# Designing a Minibinder for a CHAD Domain-Containing Protein

What does this site ask of a binder? The target is a CHAD domain-containing protein from a Betaproteobacteria bacterium, and the site is a helical surface of mixed character. Greasy target residues (F19, F23, I26, L50, L54, L55, L58) form its middle. Charged ones sit around them: R6 and R9 in one area, E43 and D47 in another, with D16 and K33 elsewhere. A binder has to bury nonpolar side chains against the first group while meeting the second with suitable charges.

Target sequence: MTPRERADRAKLILDDPVFAHAFADIREQLVAKLEMCPVGDVEAQHDLTLTLQLLKQLRTQLARYCEEIVLDNAKARQESWLRRAKQSLTT

The binder is a 91-residue minibinder that meets the target mainly through its helices 1 and 3.

Starting design: DKDSNKLLAELLVEMFKKLLKYKLKRKGKEGEEDEIIEEYKKEQKEVIPKFPNPEVLLTFYFEFEIDFTSSKDITPEEIKKQFKKVLKKIK

This is the structural model for those sequences.
Amino acid sequence: MTPRERADRAKLILDDPVFAHAFADIREQLVAKLEMCPVGDVEAQHDLTLTLQLLKQLRTQLARYCEEIVLDNAKARQESWLRRAKQSLTT
Amino acid sequence: DKDSNKLLAELLVEMFKKLLKYKLKRKGKEGEEDEIIEEYKKEQKEVIPKFPNPEVLLTFYFEFEIDFTSSKDITPEEIKKQFKKVLKKIK
């Protein structure tokens, strides 16, 4: 999968309100489980917290893929500009 | 669609690797990831065609992950068993 295809797919996922609802519902279920977790059960609290962080990281990585198109376009434009500037200096 | 599920599945493998590394380190089994990751990828390949939508795949993964965090056994056989269990729940 090319970076452009990956970004397009990531955008489709993030822009889908059905996916956003499922994401929020999963997050609410994890928070509810953490709220019911006994304070002394340190392993369960760590595991629930890690799971919440992984859920957030999944969404963040999808957003990062969307940003790669923007960075690639800016990089290509900068490289084209630098190439033209180099040619002018070598005359 | 299939390409959106494929992208999400790749991210879920990376998230599973992070969770697995933590759990194995806690149990003193650091370095025993490869067989378990291979079984997870194998089982995931069989699940992806059953779920055409990314939101269903996301829900499946986090139901699996919640069950997996409370599991005492970290073996390829347990991964296979837990995939079947969650698949029956969502069906």
């Amino acid at each position: 999968m090319t970076p452009r295809e990956r970004a397009d797919r990531a955008k489709l996922i993030l822009d889908d309100p059905v996916f956003a609802h499922a994401f929020a519902d999963i997050r609410e279920q994890l928070v509810a489980k953490l709220e019911m977790c006994p304070v002394g059960d340190v392993e369960a609290q760590h595991d629930l917290t890690l799971t919440l962080q992984l859920l957030k990281q999944l969404r963040t990585q999808l957003a990062r893929y969307c940003e790669e198109i923007v960075l690639d376009n800016a990089k290509a434009r900068q490289e084209s500009w630098l190439r033209r500037a180099k040619q002018s200096l070598t005359t | 669609d299939k390409d959106s599920n494929k992208l999400l599945a790749e991210l879920l493998v990376e998230m599973f690797k992070k969770l697995l590394k933590y759990k194995l380190k806690r149990k003193g089994k650091e370095g025993e990831e490869d067989e378990i990751i291979e079984e997870y990828k194998k089982e995931q390949k069989e699940v992806i065609p059953k779920f055409p939508n990314p939101e269903v795949l996301l829900t499946f993964y986090f139901e699996f992950e919640i069950d997996f965090t409370s599991s005492k056994d970290i073996t390829p056989e347990e991964i296979k068993k837990q995939f079947k269990k969650v698949l029956k729940k969502i069906k």

Every structure and every verdict on binding below is computed from a modelled interface, not measured. Each round tests one or two substitutions on the running best, the strongest design so far by prediction.

## 1. What happens with D3E + F62W, one acid and one aromatic swap?

Position 3 is near the start of helix 1, and position 62 is in helix 3.

Result: Computed binding is essentially unchanged, so the running best stays as it is. D3 packs against the target's R9 and forms a salt bridge with it; E3 keeps the packing but not the salt bridge. F62 sits on the target's I26, T51 and L55, and W62 adds L30. A lost charge pairing and a wider aromatic contact may offset each other, though the pair can't show this.

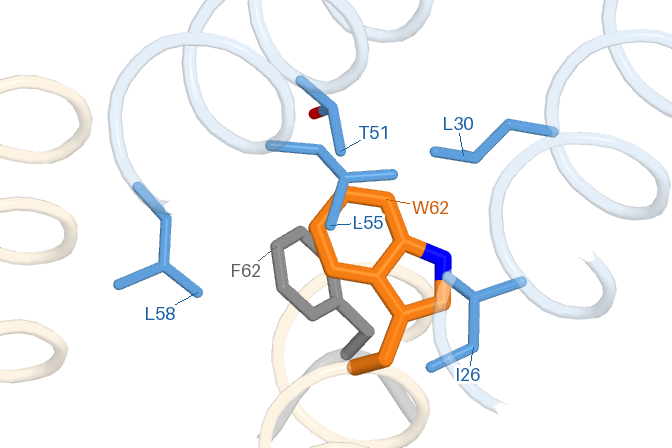
Close-up of F62W, with the old side chain in gray, the new one in orange and target residues I26, L30, T51, L55 and L58 in blue. Dashes in these pictures mark polar contacts in a single prediction; the text follows the consensus of the predictions, so the two can differ.

## 2. Can helix 1 take M15I + Y22S?

Both positions are on helix 1, two turns apart.

Result: The double variant is far less likely to bind, by the model, and is dropped. M15 packs on the target's L54, while I15 only grazes it. Y22 hydrogen-bonds to the target's H46 and packs on L50; S22 holds neither. The whole pose moves, and R26 and E55 lose contacts too. Serine is probably too small to replace tyrosine here, but the two substitutions aren't separated.

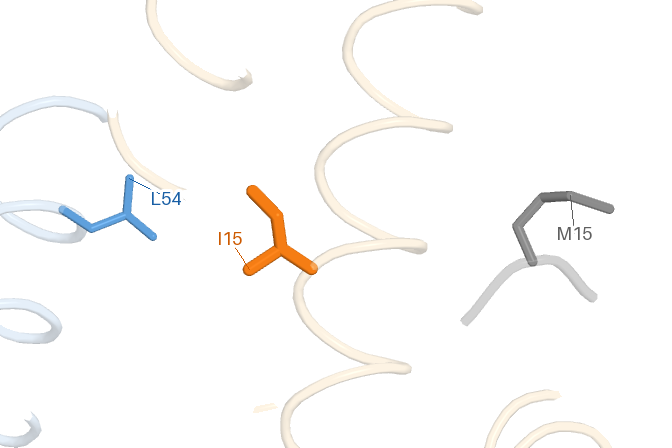
Close-up of M15I beside the target's L54, with the old binder laid onto the new pose.

## 3. What do D3S + L7F do near the start of helix 1?

These positions are neighbours, one turn apart.

Result: Predicted affinity is much lower, and the running best stands. Before the change, D3 pairs with the target's R9, and L7 nestles among R6, R9, A10 and Y65. Afterwards the model settles on no reliable placement, so no new contacts can be read. Serine lacks the charge to pair with R9, and phenylalanine is bulkier than leucine; either could be the cause.

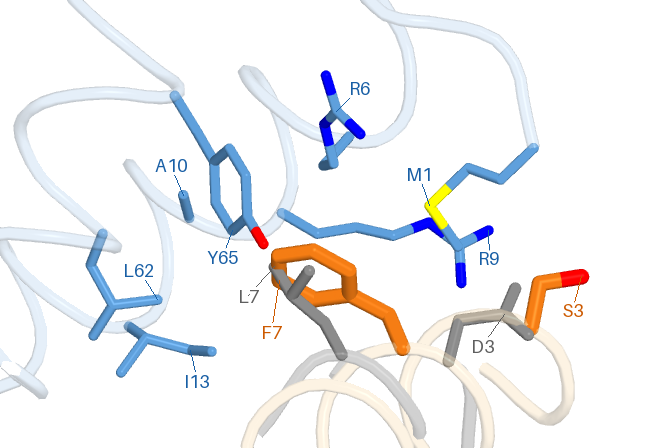
Close-up of L7F and D3S, with target residues including R6, R9, A10 and Y65.

## 4. Does E55M suit a spot beside an acid?

Position 55 is at the start of helix 3.

Result: The variant underperforms in silico, and E55 is kept. E55 lies close to the target's D16, a like charge, while packing on V18 and F19. M55 removes the repulsion and adds I13, yet nearby contacts rearrange: P54 loses F19, L58 loses F23, and L19 trades L50 for D47. The local gain seems to be outweighed by those shifts.

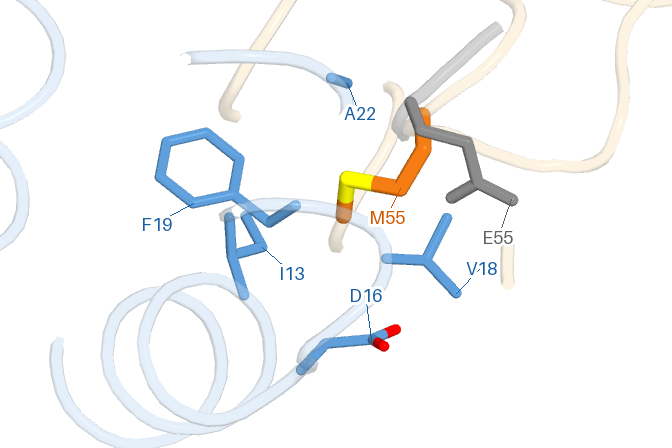
Close-up of E55M, with target residues I13, D16, V18, F19 and A22.

## 5. What follows from T69S + Q82T, two small polar swaps?

Position 69 is in helix 3 and position 82 in helix 4.

Result: This pair outperforms the running best in silico and replaces it, so both substitutions carry forward. The contacts don't explain why. T69 packs on the target's D47, and S69 has no lasting contact; residue 82 touches nothing before or after. The one gain is elsewhere, where Y22 now packs on the target's H46.

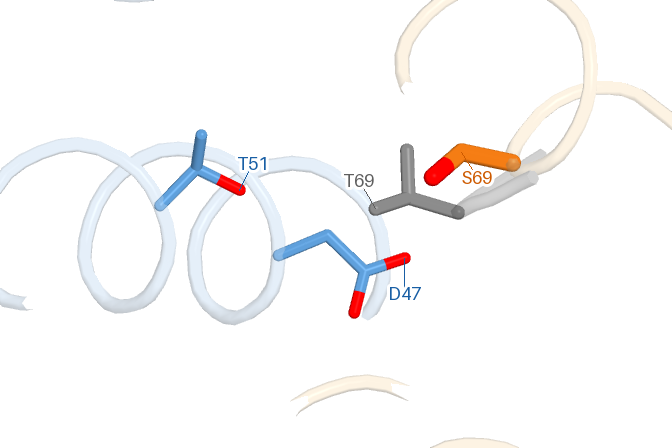
Close-up of T69S, with target residues D47 and T51.

## 6. How does L7F + R26K fare?

Here one substitution is near each end of helix 1's contact surface.

Result: Computed binding goes down sharply, and neither substitution is kept. L7 fills a pocket formed by the target's R6, R9, A10, L62 and Y65, while R26 packs on E43 and makes salt bridges with E43 and D47. The variant has no dependable modelled pose. Lysine keeps the positive charge, so the larger ring at position 7 is a plausible culprit, but this pair can't prove it.

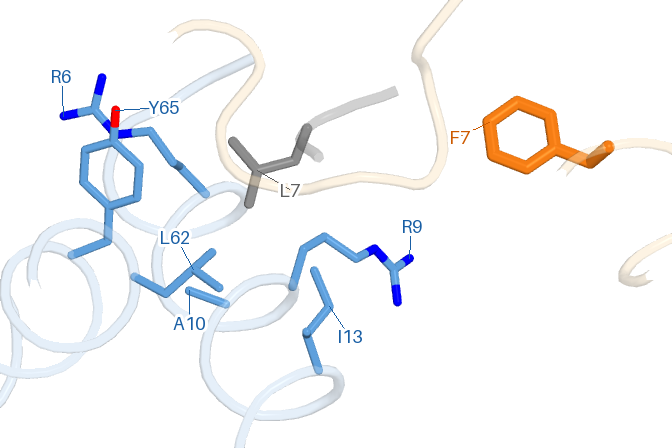
Close-up of L7F laid onto the earlier design's pose, with target residues including R6, R9, A10, L62 and Y65.

## 7. Is M15I + T59M tolerated?

M15I returns, now paired with a helix 3 substitution.

Result: The model sees no real difference, and the running best remains. I15 still packs on the target's L54, as M15 does. T59 only brushes the target's A22 and I26, whereas M59 packs on I26. One nonpolar side chain replacing another at position 15 plausibly keeps the same greasy contact.

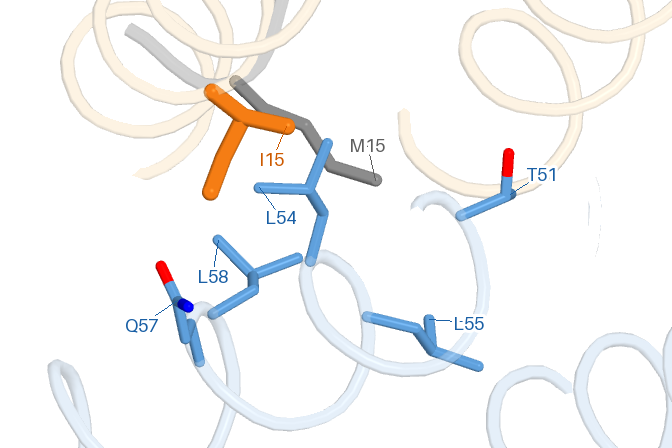
Close-up of M15I, with target residues T51, L54, L55, Q57 and L58.

## 8. What do P54V + E55I do at the start of helix 3?

The two substitutions are side by side.

Result: The pair is computed to be strongly unfavorable and is set aside. P54 packs on the target's I13 and F19, but V54 keeps only I13. I55 holds E55's contacts with V18 and F19 without the like charge near D16. K23 gains a salt bridge with D47, while L58 loses F23. The lost contacts with aromatic residues may matter most, though which substitution causes them is unclear.

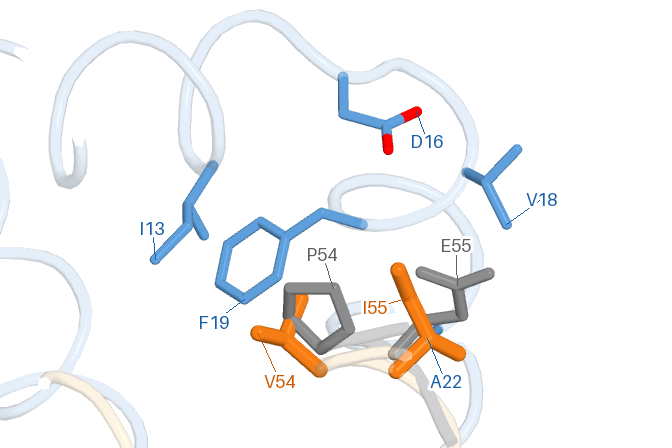
Close-up of E55I and P54V, with target residues I13, D16, V18, F19 and A22.

## 9. Do K18R + E55V change anything?

K18R, on helix 1, keeps a positive charge; E55V, on helix 3, removes a negative one.

Result: Predicted affinity holds level, so the running best is unchanged. R18 still packs on the target's L54 and adds a hydrogen bond to Q57. V55 keeps the contacts with V18 and F19 and no longer faces D16 with a like charge. Both swaps look chemically mild, which fits the flat outcome.

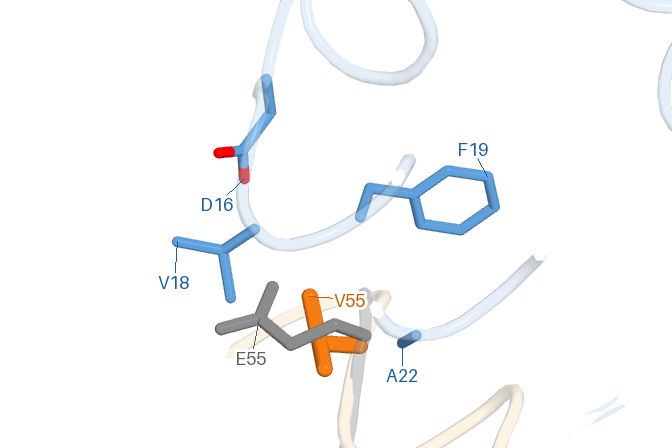
Close-up of E55V, with target residues D16, V18, F19 and A22.

## 10. Can helix 3 accept L58A + F62Q?

Positions 58 and 62 are one turn apart on the same helix.

Result: The variant is far less likely to bind, by the model, and the running best stays. L58 packs on the target's F19, F23 and I26; F62 covers I26, L30, T51 and L55. With both replaced, no trustworthy pose emerges. Alanine is much smaller and glutamine is polar, so the greasy contact surface probably shrinks too far.

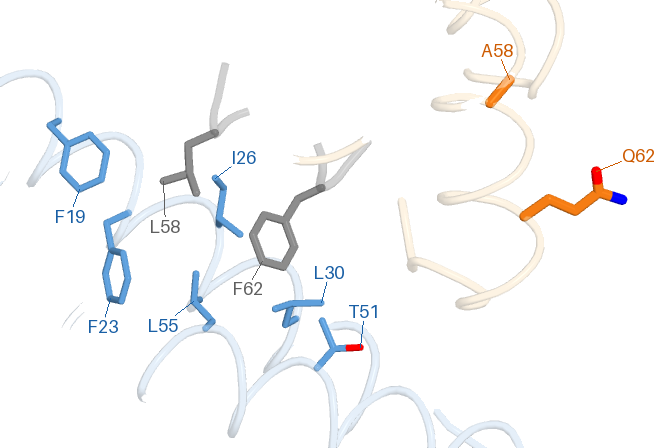
Close-up of L58A and F62Q laid onto the earlier design's pose, with target residues F19, F23, I26, L30, T51 and L55.

## 11. What if an aromatic takes over at position 26, as R26Y?

This single substitution is toward the far end of helix 1.

Result: R26Y underperforms by a wide margin in silico and is rejected. R26 packs on the target's E43 and forms salt bridges with E43 and D47. The model can't place the Y26 variant with confidence. Tyrosine carries no positive charge to answer those two acids, which likely accounts for the drop.

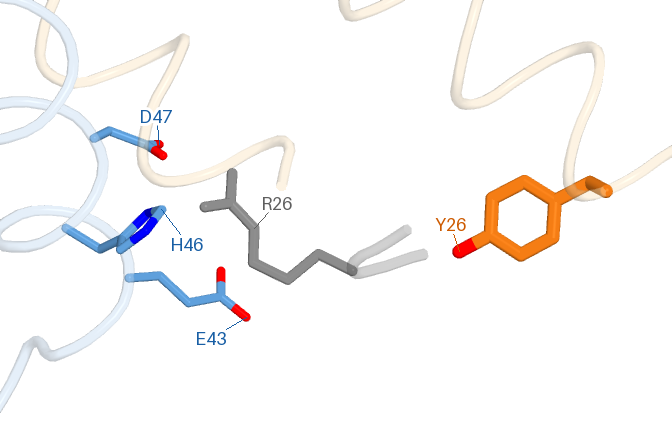
Close-up of R26Y laid onto the earlier design's pose, with target residues E43, H46 and D47.

## 12. What does L19F bring to the middle of helix 1?

Only this residue changes.

Result: Predicted affinity is higher, and L19F joins the running best. L19 packs on the target's L50 and L54; F19 keeps both and reaches D47. Nearby, K23 gains salt bridges with the target's E43 and D47, and K27 gains one with E43. The larger ring probably covers more of the surface, with the new charge pairs perhaps helping.

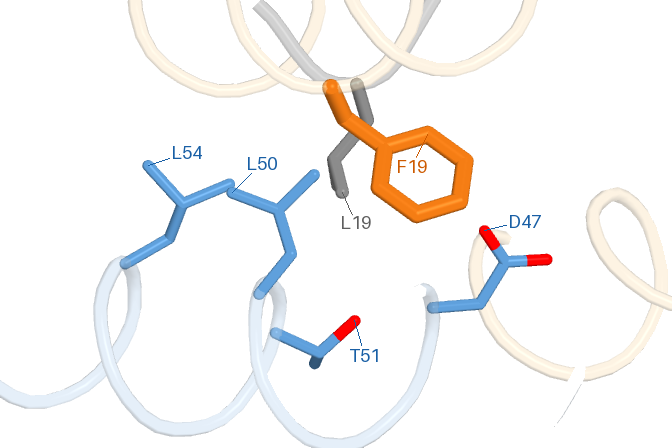
Close-up of L19F, with target residues D47, L50, T51 and L54.

## 13. What does L7F do on its own?

The substitution seen in rounds 3 and 6 now stands alone.

Result: Computed binding falls steeply, so L7 stays. L7 touches the target's R6, R9, A10 and Y65, whereas F7 keeps no lasting contact. The pose shifts, and L11 loses the target's Q61. Phenylalanine is probably too bulky for this spot.

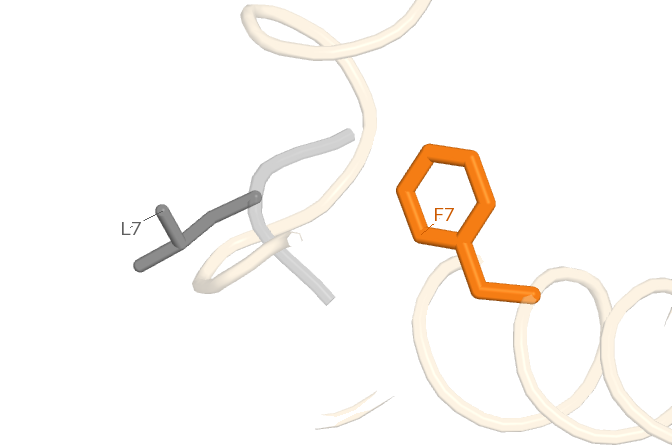
Close-up of L7F, with the old binder laid onto the new pose and no target residue close enough to be drawn.

## 14. How do E14L + K18F behave on helix 1?

Both replace a charged residue with a greasy one.

Result: The pair is computed to be highly unfavorable, and it is discarded. E14 has no lasting contact with the target, while K18 packs on L54 and hydrogen-bonds to Q57. The variant yields no reliable pose. Phenylalanine can't offer K18's polar bond to Q57, a possible reason, though E14L may contribute.

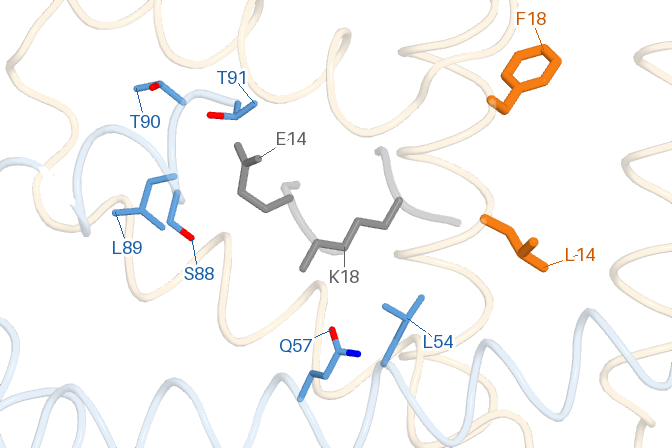
Close-up of K18F and E14L laid onto the earlier design's pose, with target residues including L54 and Q57.

## 15. Do D3E + E55G leave a mark?

D3E returns, joined by the smallest possible residue at position 55.

Result: By the model, binding is about as likely as before, and the running best stands. E3 packs on the target's R9 without D3's salt bridge. G55 merely skims V18, F19 and A22. Elsewhere, N53 gains a hydrogen bond to D16 and packs on V18, and L8 reaches F19, while P54 loses F19. These new contacts may compensate for the losses.

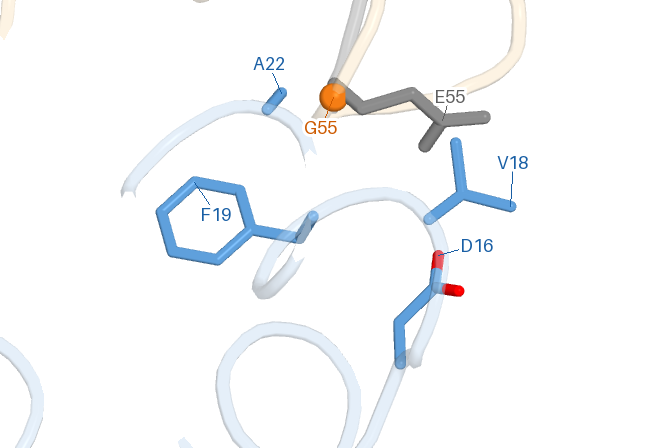
Close-up of E55G, with target residues D16, V18, F19 and A22.

## 16. What happens with L7E + L58F?

One leucine on each main helix changes.

Result: Predicted affinity is far lower, and both leucines remain. L7 sits among the target's R6, R9, A10 and Y65; L58 packs on F19, F23 and I26. No confident placement survives. E7 might have paired with the arginines, but a charged side chain is a poor stand-in for leucine's greasy contacts. The part played by L58F is unresolved.

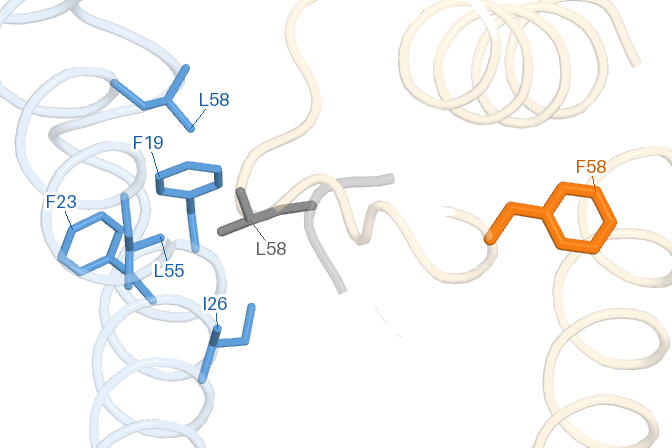
Close-up of L58F laid onto the earlier design's pose, with target residues F19, F23, I26, L55 and L58.

## 17. Does F62L, without its ring, still serve?

This is a single substitution in helix 3.

Result: The variant performs on a par with the running best in silico, so F62 is retained. F62 packs on the target's I26, T51 and L55; L62 keeps I26 and picks up L30. M15 also gains L55. Leucine is still nonpolar, which probably lets it serve the same greasy patch.

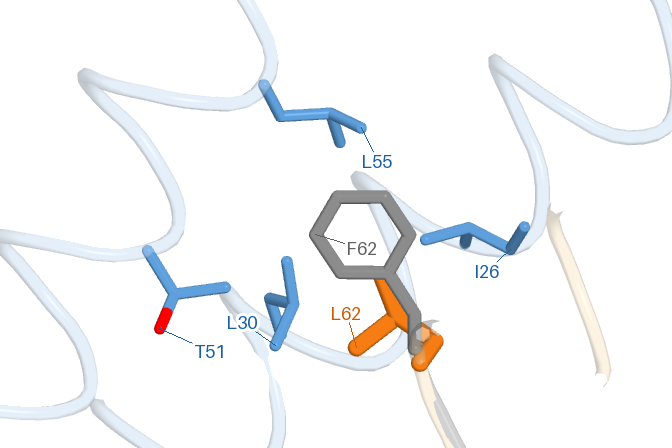
Close-up of F62L, with target residues I26, L30, T51 and L55.

## 18. How does S4V + Y22D turn out?

On helix 1, one position becomes greasy and the other acidic.

Result: The model rates this variant more likely to bind, and both substitutions enter the running best. S4 packs on the target's I13, and V4 adds R9 and L12. D22 keeps Y22's contacts with H46 and L50 and adds a hydrogen bond to H46, despite a like charge near D47. K23 loses its salt bridge with E43. Valine's nonpolar surface may help, but the two effects aren't separated.

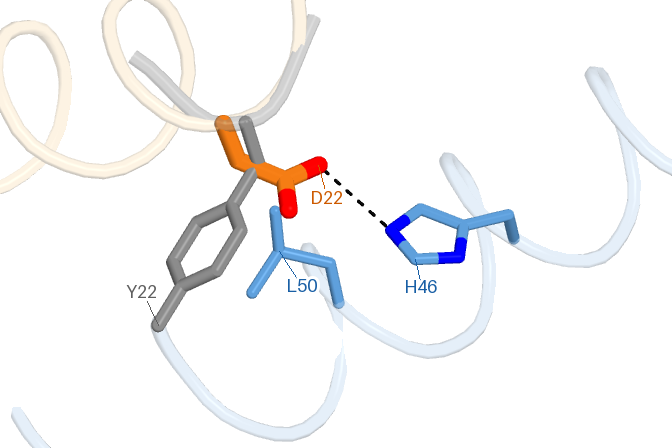
Close-up of Y22D, with target residues H46 and L50.

## 19. What does the charge exchange E63K + K81E do?

Position 63 is in helix 3 and position 81 in helix 4.

Result: Computed binding barely moves, and the running best is kept. E63 only brushes the target's Q29, and K63 loses even that; residue 81 has no lasting contact in either form. Changes this far from the main contacts would be expected to matter little.

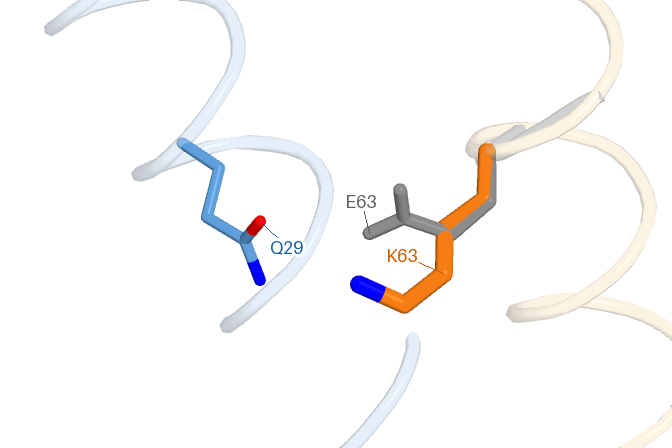
Close-up of E63K, with target residue Q29.

## Where does the design end up?

The overall best is the round 18 design, carrying S4V, L19F, Y22D, T69S and Q82T. It is predicted to bind far better than the starting design, and its modelled interface is confident.

Final design: DKDVNKLLAELLVEMFKKFLKDKLKRKGKEGEEDEIIEEYKKEQKEVIPKFPNPEVLLTFYFEFEIDFSSSKDITPEEIKKTFKKVLKKIK

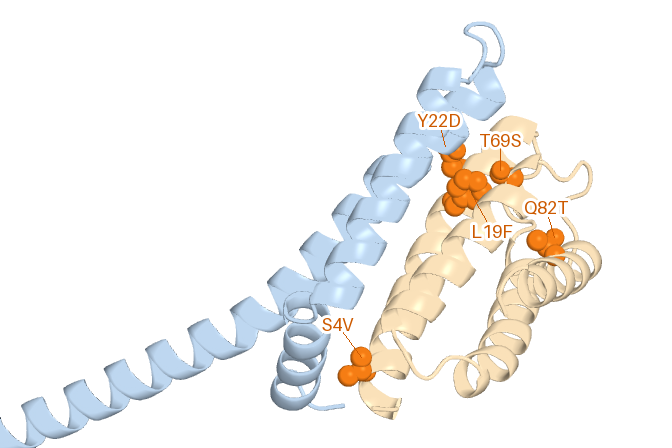
The whole final complex, with the target in pale blue, the binder in pale orange and the side chains that differ from the start as orange spheres.

## What does this target want from a binder?

The predictions favor a greasy core with charges placed around it. On helix 1, position 7 wants leucine: phenylalanine alone is computed to be very harmful, and glutamate fares badly in a pair. Position 19 favors phenylalanine over the target's L50, and position 15 seems content with either methionine or isoleucine.

On helix 3, position 62 accepts phenylalanine or leucine, and probably tryptophan. Leucine at position 58 is the safest choice, since alanine and phenylalanine appear only in poorly predicted pairs. Proline at 54 is likewise best kept, with less certainty.

Among the charged positions, arginine at 26 answers the target's E43 and D47, and tyrosine there is strongly disfavored. An acid at position 3 suits the target's R9. At position 18, lysine or arginine looks suitable. Valine at 4 and aspartate at 22 are favored together, without separate proof.

Position 55 is more forgiving: glycine and valine are neutral in pairs, but methionine is worse, so removing the like charge near D16 brings no predicted gain. Above all, the predictions advise against crowding position 7 or stripping the positive charge from position 26.